Interviewer: The target is a ferrous iron transporter FeoA-like domain-containing protein from the PVC group, possibly just one domain of it: MKLKKFKRGSQGRVVSFVTEDRSYREKLLRMGLTLDAEFTVIRTSLFRGPVELEVKGSRLVLRSDEADGIEVEAL

The starting design is an 82-residue minibinder: SRRVERRLEEFYRIFDEFHDYFLASRRRYRENPDREGAERYEELRRLFFELADLLFEFEEEGDEEIYRRMLEIKRRYYEIRQ

Predicted complex (target, then binder):
Amino acid sequence: MKLKKFKRGSQGRVVSFVTEDRSYREKLLRMGLTLDAEFTVIRTSLFRGPVELEVKGSRLVLRSDEADGIEVEAL
Amino acid sequence: SRRVERRLEEFYRIFDEFHDYFLASRRRYRENPDREGAERYEELRRLFFELADLLFEFEEEGDEEIYRRMLEIKRRYYEIRQ
């Protein structure tokens, strides 16, 4: 499932990383988006812009391509 | 509008570049912490999240004042980056 399809306030979980770039995956992990990490969608873009999440009580802003690089599921 | 869309495309690119730079600066500080590094990191962090806020707001409103504030952050970011 794609993160950008979530409504604001929805909760989800990271299922897998679909990015082909290992440095990109390491970047996501360093931002706190580990496998099975639970998150809340705070803000989404109306266009091809960033997505804001809350993960473990911390604010996290993803680039559009970073959001495309993860597979998630709704909680 | 086309003007708002062009400005958004410009700032999505700047935001992506800044995002990478901010995280690289955080990594450098974490690997070799010092007082100057902490001050630099904290300023970059503040500017980055402020730009993110403005970008979301600009998507909704397309306001010239919001755009001018985005430009101010861009200038400060490039001053720090040199």
């Amino acid at each position: 499932m794609k993160l950008k399809k979530f409504k604001r306030g929805s909760q989800g979980r990271v299922v897998s990383f679909v990015t082909e770039d290992r440095s990109y995956r390491e970047k996501l992990l360093r931002m706190g988006l580990t496998l099975d990490a639970e998150f809340t969608v705070i803000r989404t873009s109306l266009f091809r812009g960033p997505v804001e999440l809350e993960v473990k009580g911390s604010r996290l802003v993803l680039r559009s391509d970073e959001a495309d690089g993860i597979e998630v599921e709704a909680l | 509008s086309r003007r708002v869309e062009r400005r958004l495309e410009e700032f999505y690119r700047i935001f992506d570049e800044f995002h990478d730079y901010f995280l690289a600066s955080r990594r450098r500080y974490r690997e070799n912490p010092d007082r100057e590094g902490a001050e630099r990191y904290e300023e970059l962090r503040r500017l980055f999240f402020e730009l993110a806020d403005l970008l979301f707001e600009f998507e909704e409103e397309g306001d010239e004042e919001i755009y001018r504030r985005m430009l101010e952050i861009k200038r400060r970011y490039y001053e720090i980056r040199q």

Where do they meet?

Designer: The binder's first two helices lie across the target's S45 to P50 loop, the strands carrying R43, R59 and V61, and a neighbouring patch with K27 and R63. The site mixes hydrophobic side chains with positive charges. All structures and binding outcomes here are computed, with no measurements behind them.

Interviewer: Taking that design as the parent, is the D20Y variant predicted to strengthen or weaken binding?

Designer: To weaken it greatly. D20, on helix 1, forms salt bridges with the target's K27 and R63. With tyrosine there, the binder cannot be placed reliably. A bulky, neutral ring probably makes a poor replacement for a carboxylate between two positive charges.

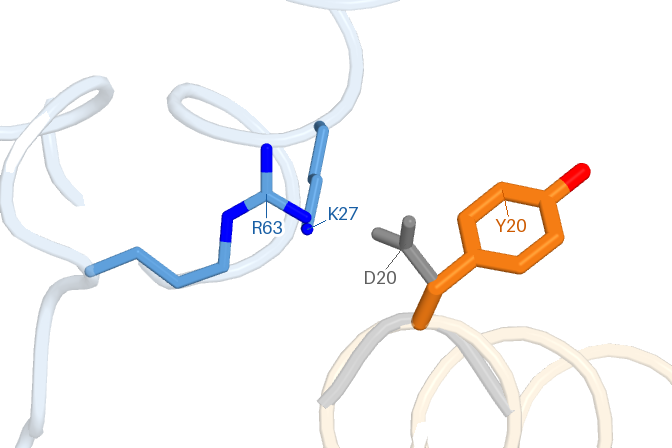
D20Y laid onto the parent's pose, with the old side chain gray, the new one orange, and target K27 and R63 blue. Throughout, dashed lines are the polar contacts of just the one model drawn; only those that persist from model to model count as bonds in the text.

Interviewer: What about E59M? Is it worth making?

Designer: Probably not; binding is predicted to fall. From helix 2, E59 hydrogen-bonds to target S45 and the backbone of L46, and rests against F47. Methionine has similar reach but lacks the oxygens for those bonds, which may be why no dependable complex emerges.

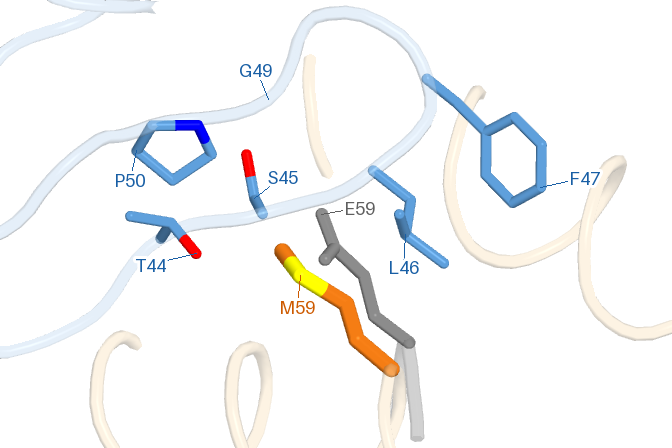
E59M beside target T44, S45, L46, F47, G49 and P50.

Interviewer: Will H19A with F56D let the binder engage the target more strongly?

Designer: No, far less strongly, by prediction. Binder H19 hydrogen-bonds to target K27 and the V61 backbone, while binder F56 covers target R43, T44 and P50 through E52. The variant's placement is uncertain. Aspartate near the target's acidic E52 could be costly, but the two substitutions cannot be judged separately.

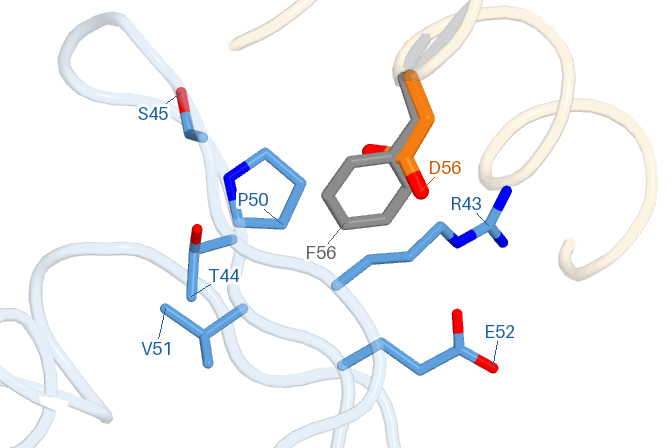
F56D overlaid on the parent's pose, with target R43, T44, S45, P50, V51 and E52.

Interviewer: Does F15A weaken the interaction?

Designer: Yes, the modelled interaction weakens sharply. F15 reaches from helix 1 to the target's P50 and V61. Alanine presumably leaves that hydrophobic surface uncovered, and the binder no longer has a well-defined position.

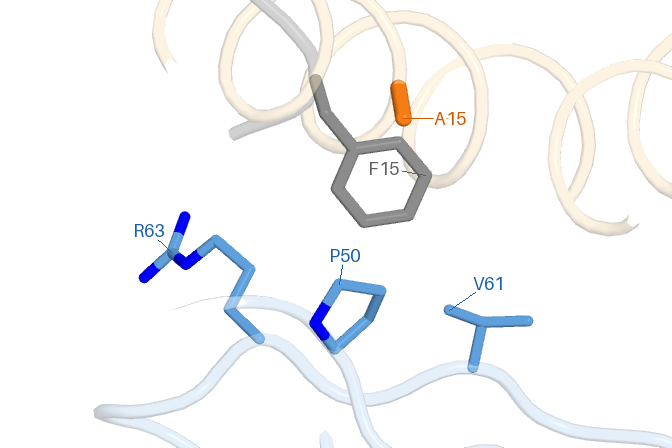
F15A with target P50, V61 and R63.

Interviewer: For binding, is A52W an upgrade or a downgrade?

Designer: A large predicted downgrade. A52, on helix 2, sits against target V61, and the tryptophan variant has no trustworthy docking geometry. My inference is that the helix comes too close here to admit a double ring.

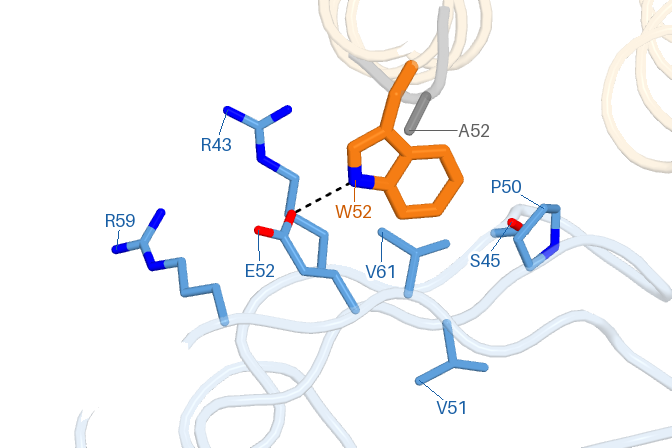
A52W among target R43, S45, P50, V51, E52, R59 and V61.

Interviewer: Is D16G predicted to strengthen or weaken binding?

Designer: To weaken it. Binder D16 lies against target R63, though also near the like-charged D65. Glycine leaves the arrangement uncertain. Losing an acidic side chain beside the arginine, and perhaps loosening helix 1, seems to outweigh any relief from repulsion.

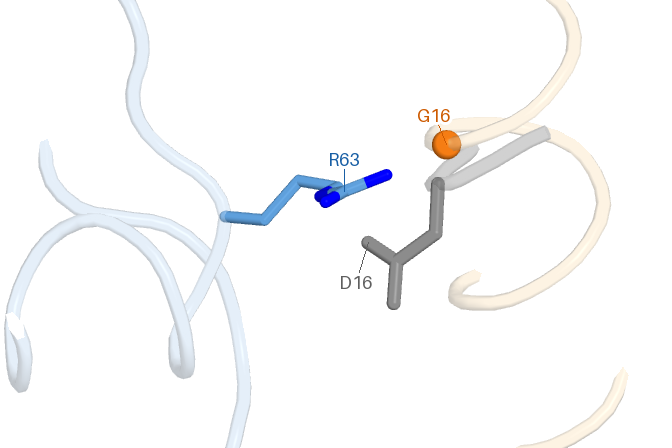
D16G next to target R63.

Interviewer: Would F56P be worthwhile?

Designer: Probably, yes. A gain in binding is predicted, and this becomes the parent. Proline keeps only target R43 and P50 among the ring's partners. Binder Y12 gains a hydrogen bond to the target's R48 backbone, and binder E59 to the R48 and G49 backbones. Meanwhile, binder L8 and Y12 leave target F47, and Y12 also leaves P50. Proline usually strains a helix, so the new bonds to the loop may be compensating.

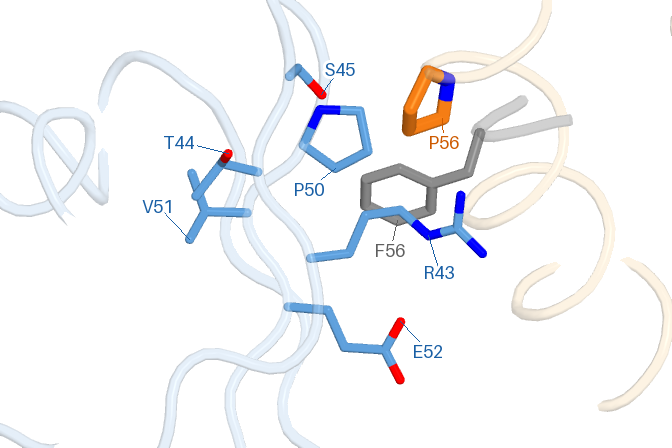
F56P with target R43, T44, S45, P50, V51 and E52.

Interviewer: Will adding H19S and L23W make the binder hold on more strongly?

Designer: Yes, stronger binding is expected, and both carry forward. On helix 1, serine gives up histidine's contacts with target V61 but stays against R63. Tryptophan spans target K27 and M31, where this parent's leucine reaches only K27, and binder F15 picks up target V61. The broader ring may help, though neither substitution can take the credit alone.

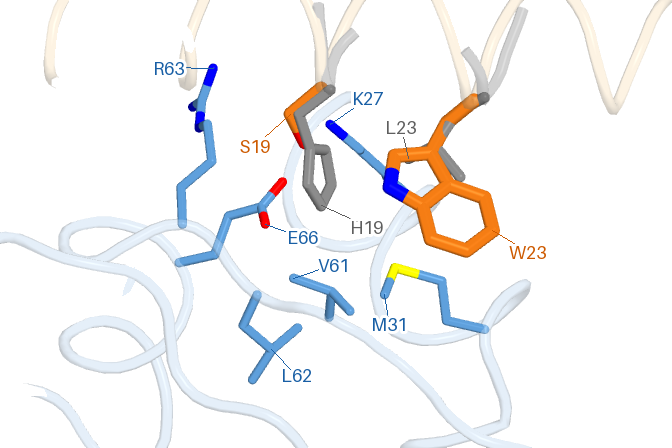
H19S and L23W with target K27, M31, V61, L62, R63 and E66.

Interviewer: Does F48V weaken the interaction?

Designer: Yes, severely, in the prediction. The binder's F48, on helix 2, touches target V61. Valine is shorter and less suited to a helix, so it may leave a gap or unsettle the binder. The modelled complex is too uncertain to say which.

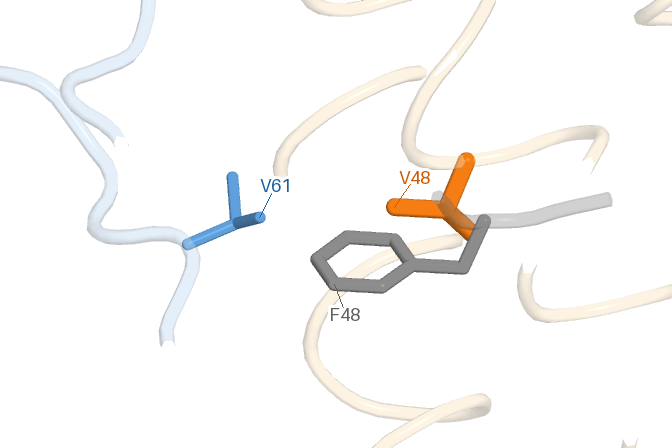
F48V beside target V61.

Interviewer: Is L55M with P56V an upgrade or a downgrade?

Designer: A predicted downgrade. Both positions still meet target P50, and valine keeps R43 but loses S45. Binder A52 gains target P50, binder E59 trades its bonds to the target's R48 and G49 backbones for one to S45, and binder D20 loses its salt bridge to target K27. Those polar losses may matter, but cannot be assigned to either substitution.

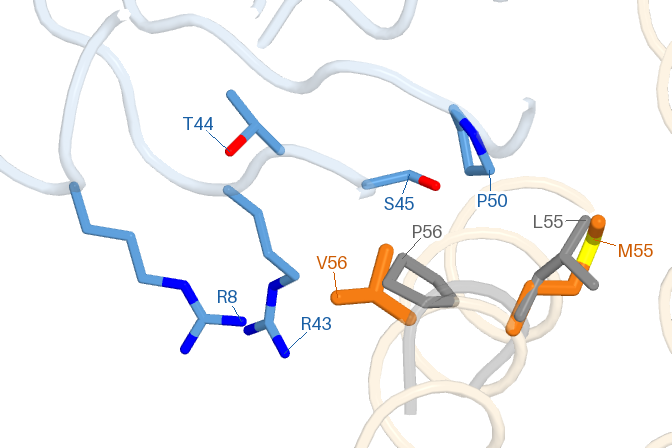
P56V and L55M with target R8, R43, T44, S45 and P50.

Interviewer: Is E59Y expected to strengthen or weaken binding?

Designer: To weaken it greatly. In this parent, E59 hydrogen-bonds to the target backbone from L46 through G49. Tyrosine finds no lasting contact, and the binder docks differently. A carboxylate can accept bonds from several backbone amides at once, which a phenol is unlikely to match.

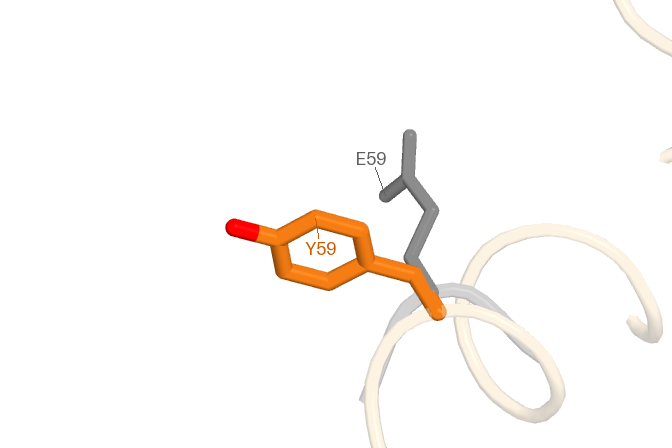
E59Y with the parent laid onto the variant's pose, and no target residue near enough to draw.

Interviewer: How about S19F together with F49W? Worth it?

Designer: Probably not; binding is predicted to fall steeply. Binder S19 sits against target R63, and binder F49 against target V61. Both side chains grow, so crowding is plausible, but there is no reliable structure to show where.

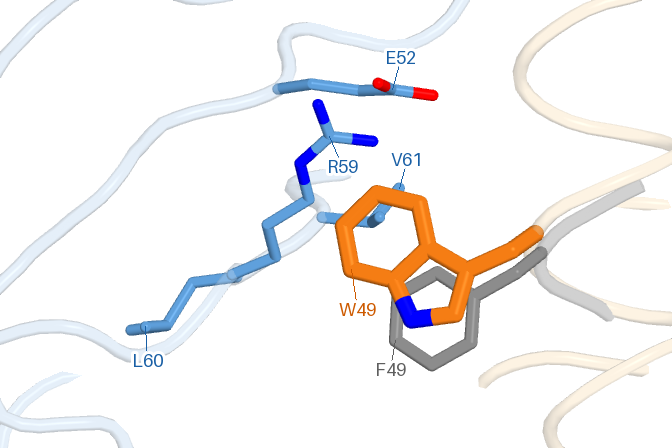
F49W overlaid on the parent's pose, with target E52, R59, L60 and V61.

Interviewer: Will Y12I with R27Q let the binder engage more strongly?

Designer: No, less strongly, as modelled. Binder Y12 lies along target R48 and G49 and bonds to the R48 backbone, whereas isoleucine meets F47 in a different binding orientation. Glutamine removes a positive charge near target R30 but makes no consistent contact. Any benefit from that may be outweighed by the lost hold on the loop.

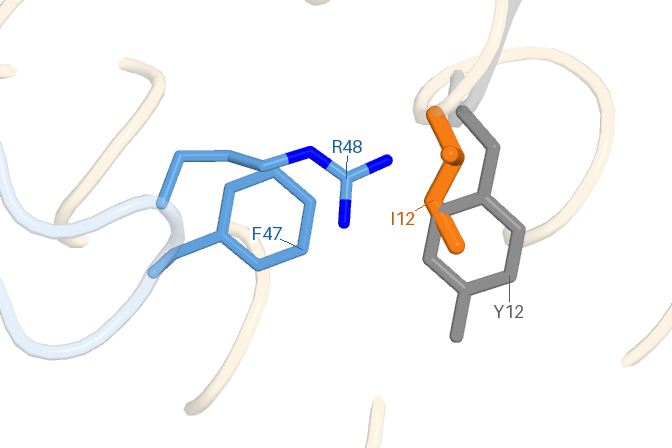
Y12I near target F47 and R48, with the parent laid onto the variant's pose.

Interviewer: Does Y12E on its own weaken the interaction?

Designer: Yes, the predicted loss is large. Glutamate also exchanges tyrosine's contacts for target F47, and the binder again sits differently. The two variants suggest that this loop suits an aromatic ring able to donate a hydrogen bond.

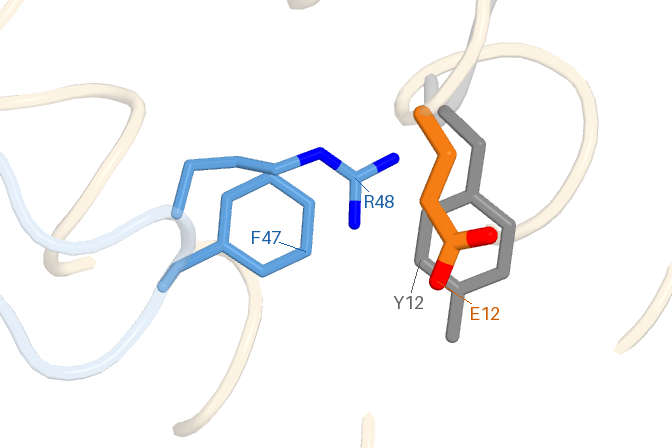
Y12E near target F47 and R48, with the parent superimposed on the variant's pose.

Interviewer: Is P56F, which restores the starting residue, an upgrade or a downgrade?

Designer: A predicted upgrade, and the new parent, still carrying S19 and W23. The ring regains target T44, V51 and E52. Binder L8 and Y12 return to target F47, and Y12 to P50, while binder Y12 and E59 give up some bonds to the loop backbone. The exchange has now been favored in both directions. The intervening helix 1 substitutions may shift the balance, but the contacts don't explain how.

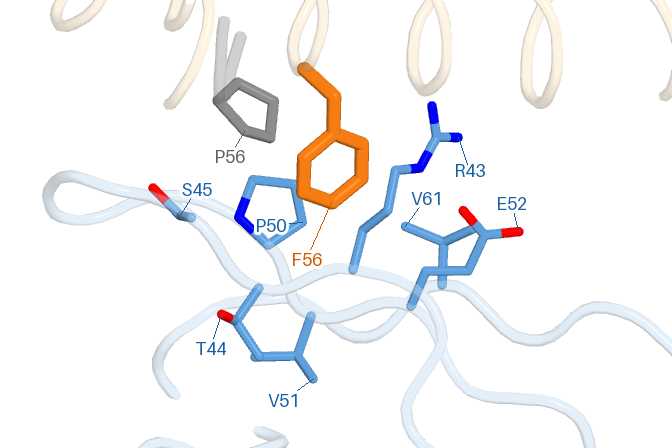
P56F with target R43, T44, S45, P50, V51, E52 and V61.

Interviewer: Is D53E with F56D predicted to strengthen or weaken binding?

Designer: To weaken it greatly. Binder D53 forms salt bridges with target R43 and R59. Glutamate keeps that charge on a longer arm, while F56D replaces a broad ring with another acid near target E52. No clear binding arrangement results. F56D features in both this and an earlier steep loss, which is suggestive, but it never appears alone.

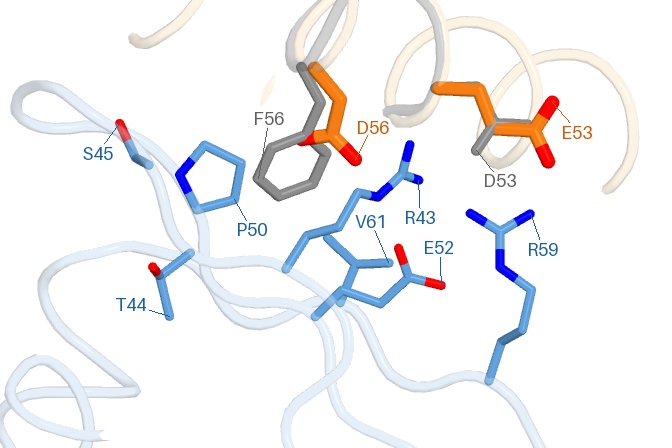
F56D and D53E overlaid on the parent's pose, with target R43, T44, S45, P50, E52, R59 and V61.

Interviewer: Is F56L with E59I worth making?

Designer: Probably not; a large drop in binding is predicted. Leucine retains only target R43 and P50. Isoleucine loses glutamate's hydrogen bonds and merely grazes target S45, G49 and P50. Binder L8 and Y12 also lose packing on that loop. Since proline is tolerated at 56 with similarly reduced contact, I suspect E59I, though this pair cannot establish it.

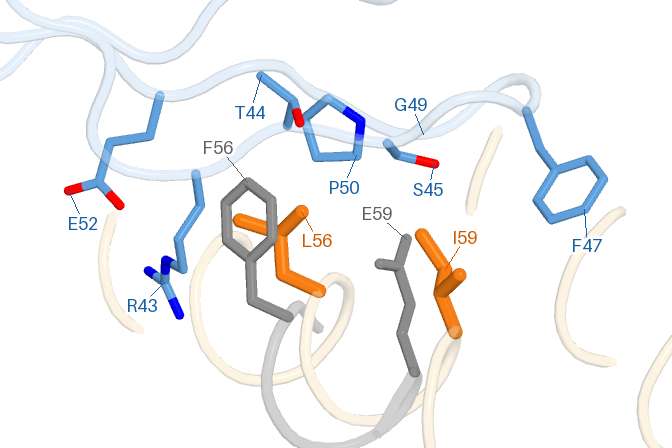
F56L and E59I with target R43, T44, S45, F47, G49, P50 and E52.

Interviewer: Will D16I let the binder engage more strongly?

Designer: No, much less strongly, by prediction. Isoleucine still touches target R63 but cannot form the salt bridge that aspartate makes in this parent. Binder L8 and Y12 lose target F47, and binder W23 loses target L60. As with glycine, the missing charge is a likely cause.

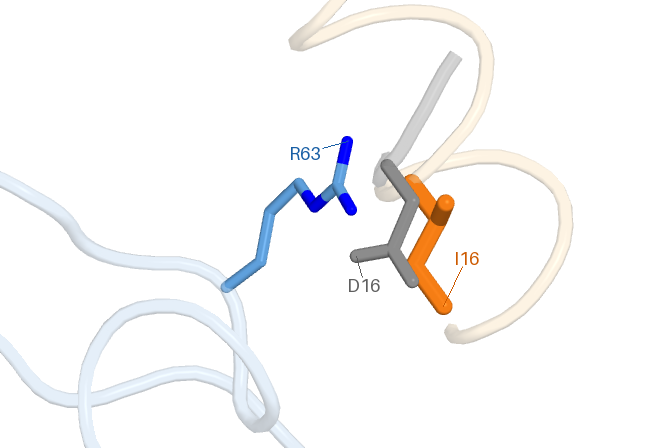
D16I next to target R63.

Interviewer: Does K74R weaken the interaction?

Designer: No, the predicted interaction is essentially unaffected, and the parent stays. This helix 3 position keeps its charge, and neither side chain has a persistent contact with the target. Binder L55 loses contact with target P50, at no evident cost.

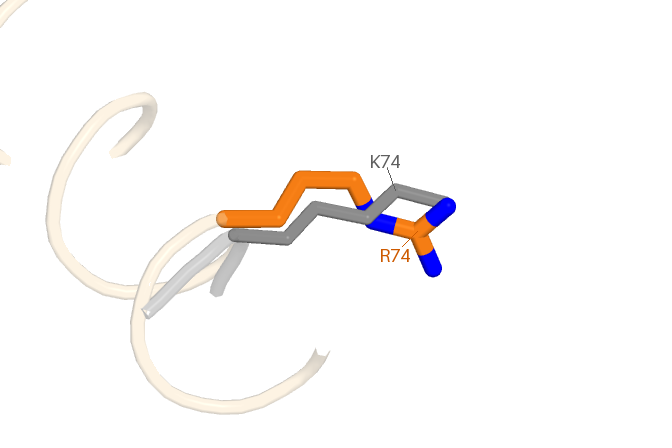
K74R, with no target residue close enough to draw.

Interviewer: Which design comes out best overall?

Designer: The one carrying H19S and L23W, with position 56 back to phenylalanine. It is predicted to bind far better than the start, and its interface is modelled with confidence: SRRVERRLEEFYRIFDEFSDYFWASRRRYRENPDREGAERYEELRRLFFELADLLFEFEEEGDEEIYRRMLEIKRRYYEIRQ

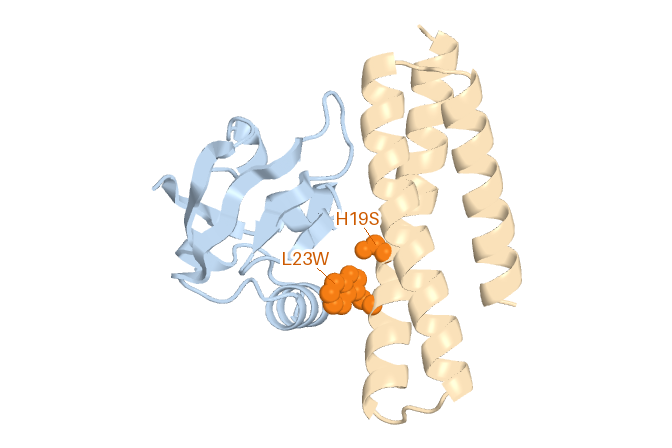
The whole final complex, with the target pale blue, the binder pale orange, and the side chains changed by H19S and L23W as orange spheres.

Interviewer: So what does this target want from a binder?

Designer: The predictions favor a hydrophobic centre over the target's P50 and V61, built from the binder's aromatic F15, F48 and F49 and a small A52. They favor S19 and W23 as a pair facing target K27, M31 and R63, and in that setting phenylalanine at binder position 56.

Around that centre, they favor acids facing positive charges: binder D16 and D20 by target R63 and K27, and binder D53 by target R43 and R59. The target's S45 to P50 loop is best served by tyrosine at binder position 12 and glutamate at 59, which supply both packing and hydrogen bonds.

They argue against removing the binder's carboxylates at 16, 20 or 59, replacing Y12, shrinking F15 or F48, or putting a bulky residue at 52. Aspartate at 56, and larger rings at 19 and 49, also look unfavorable, though that evidence comes only from paired substitutions.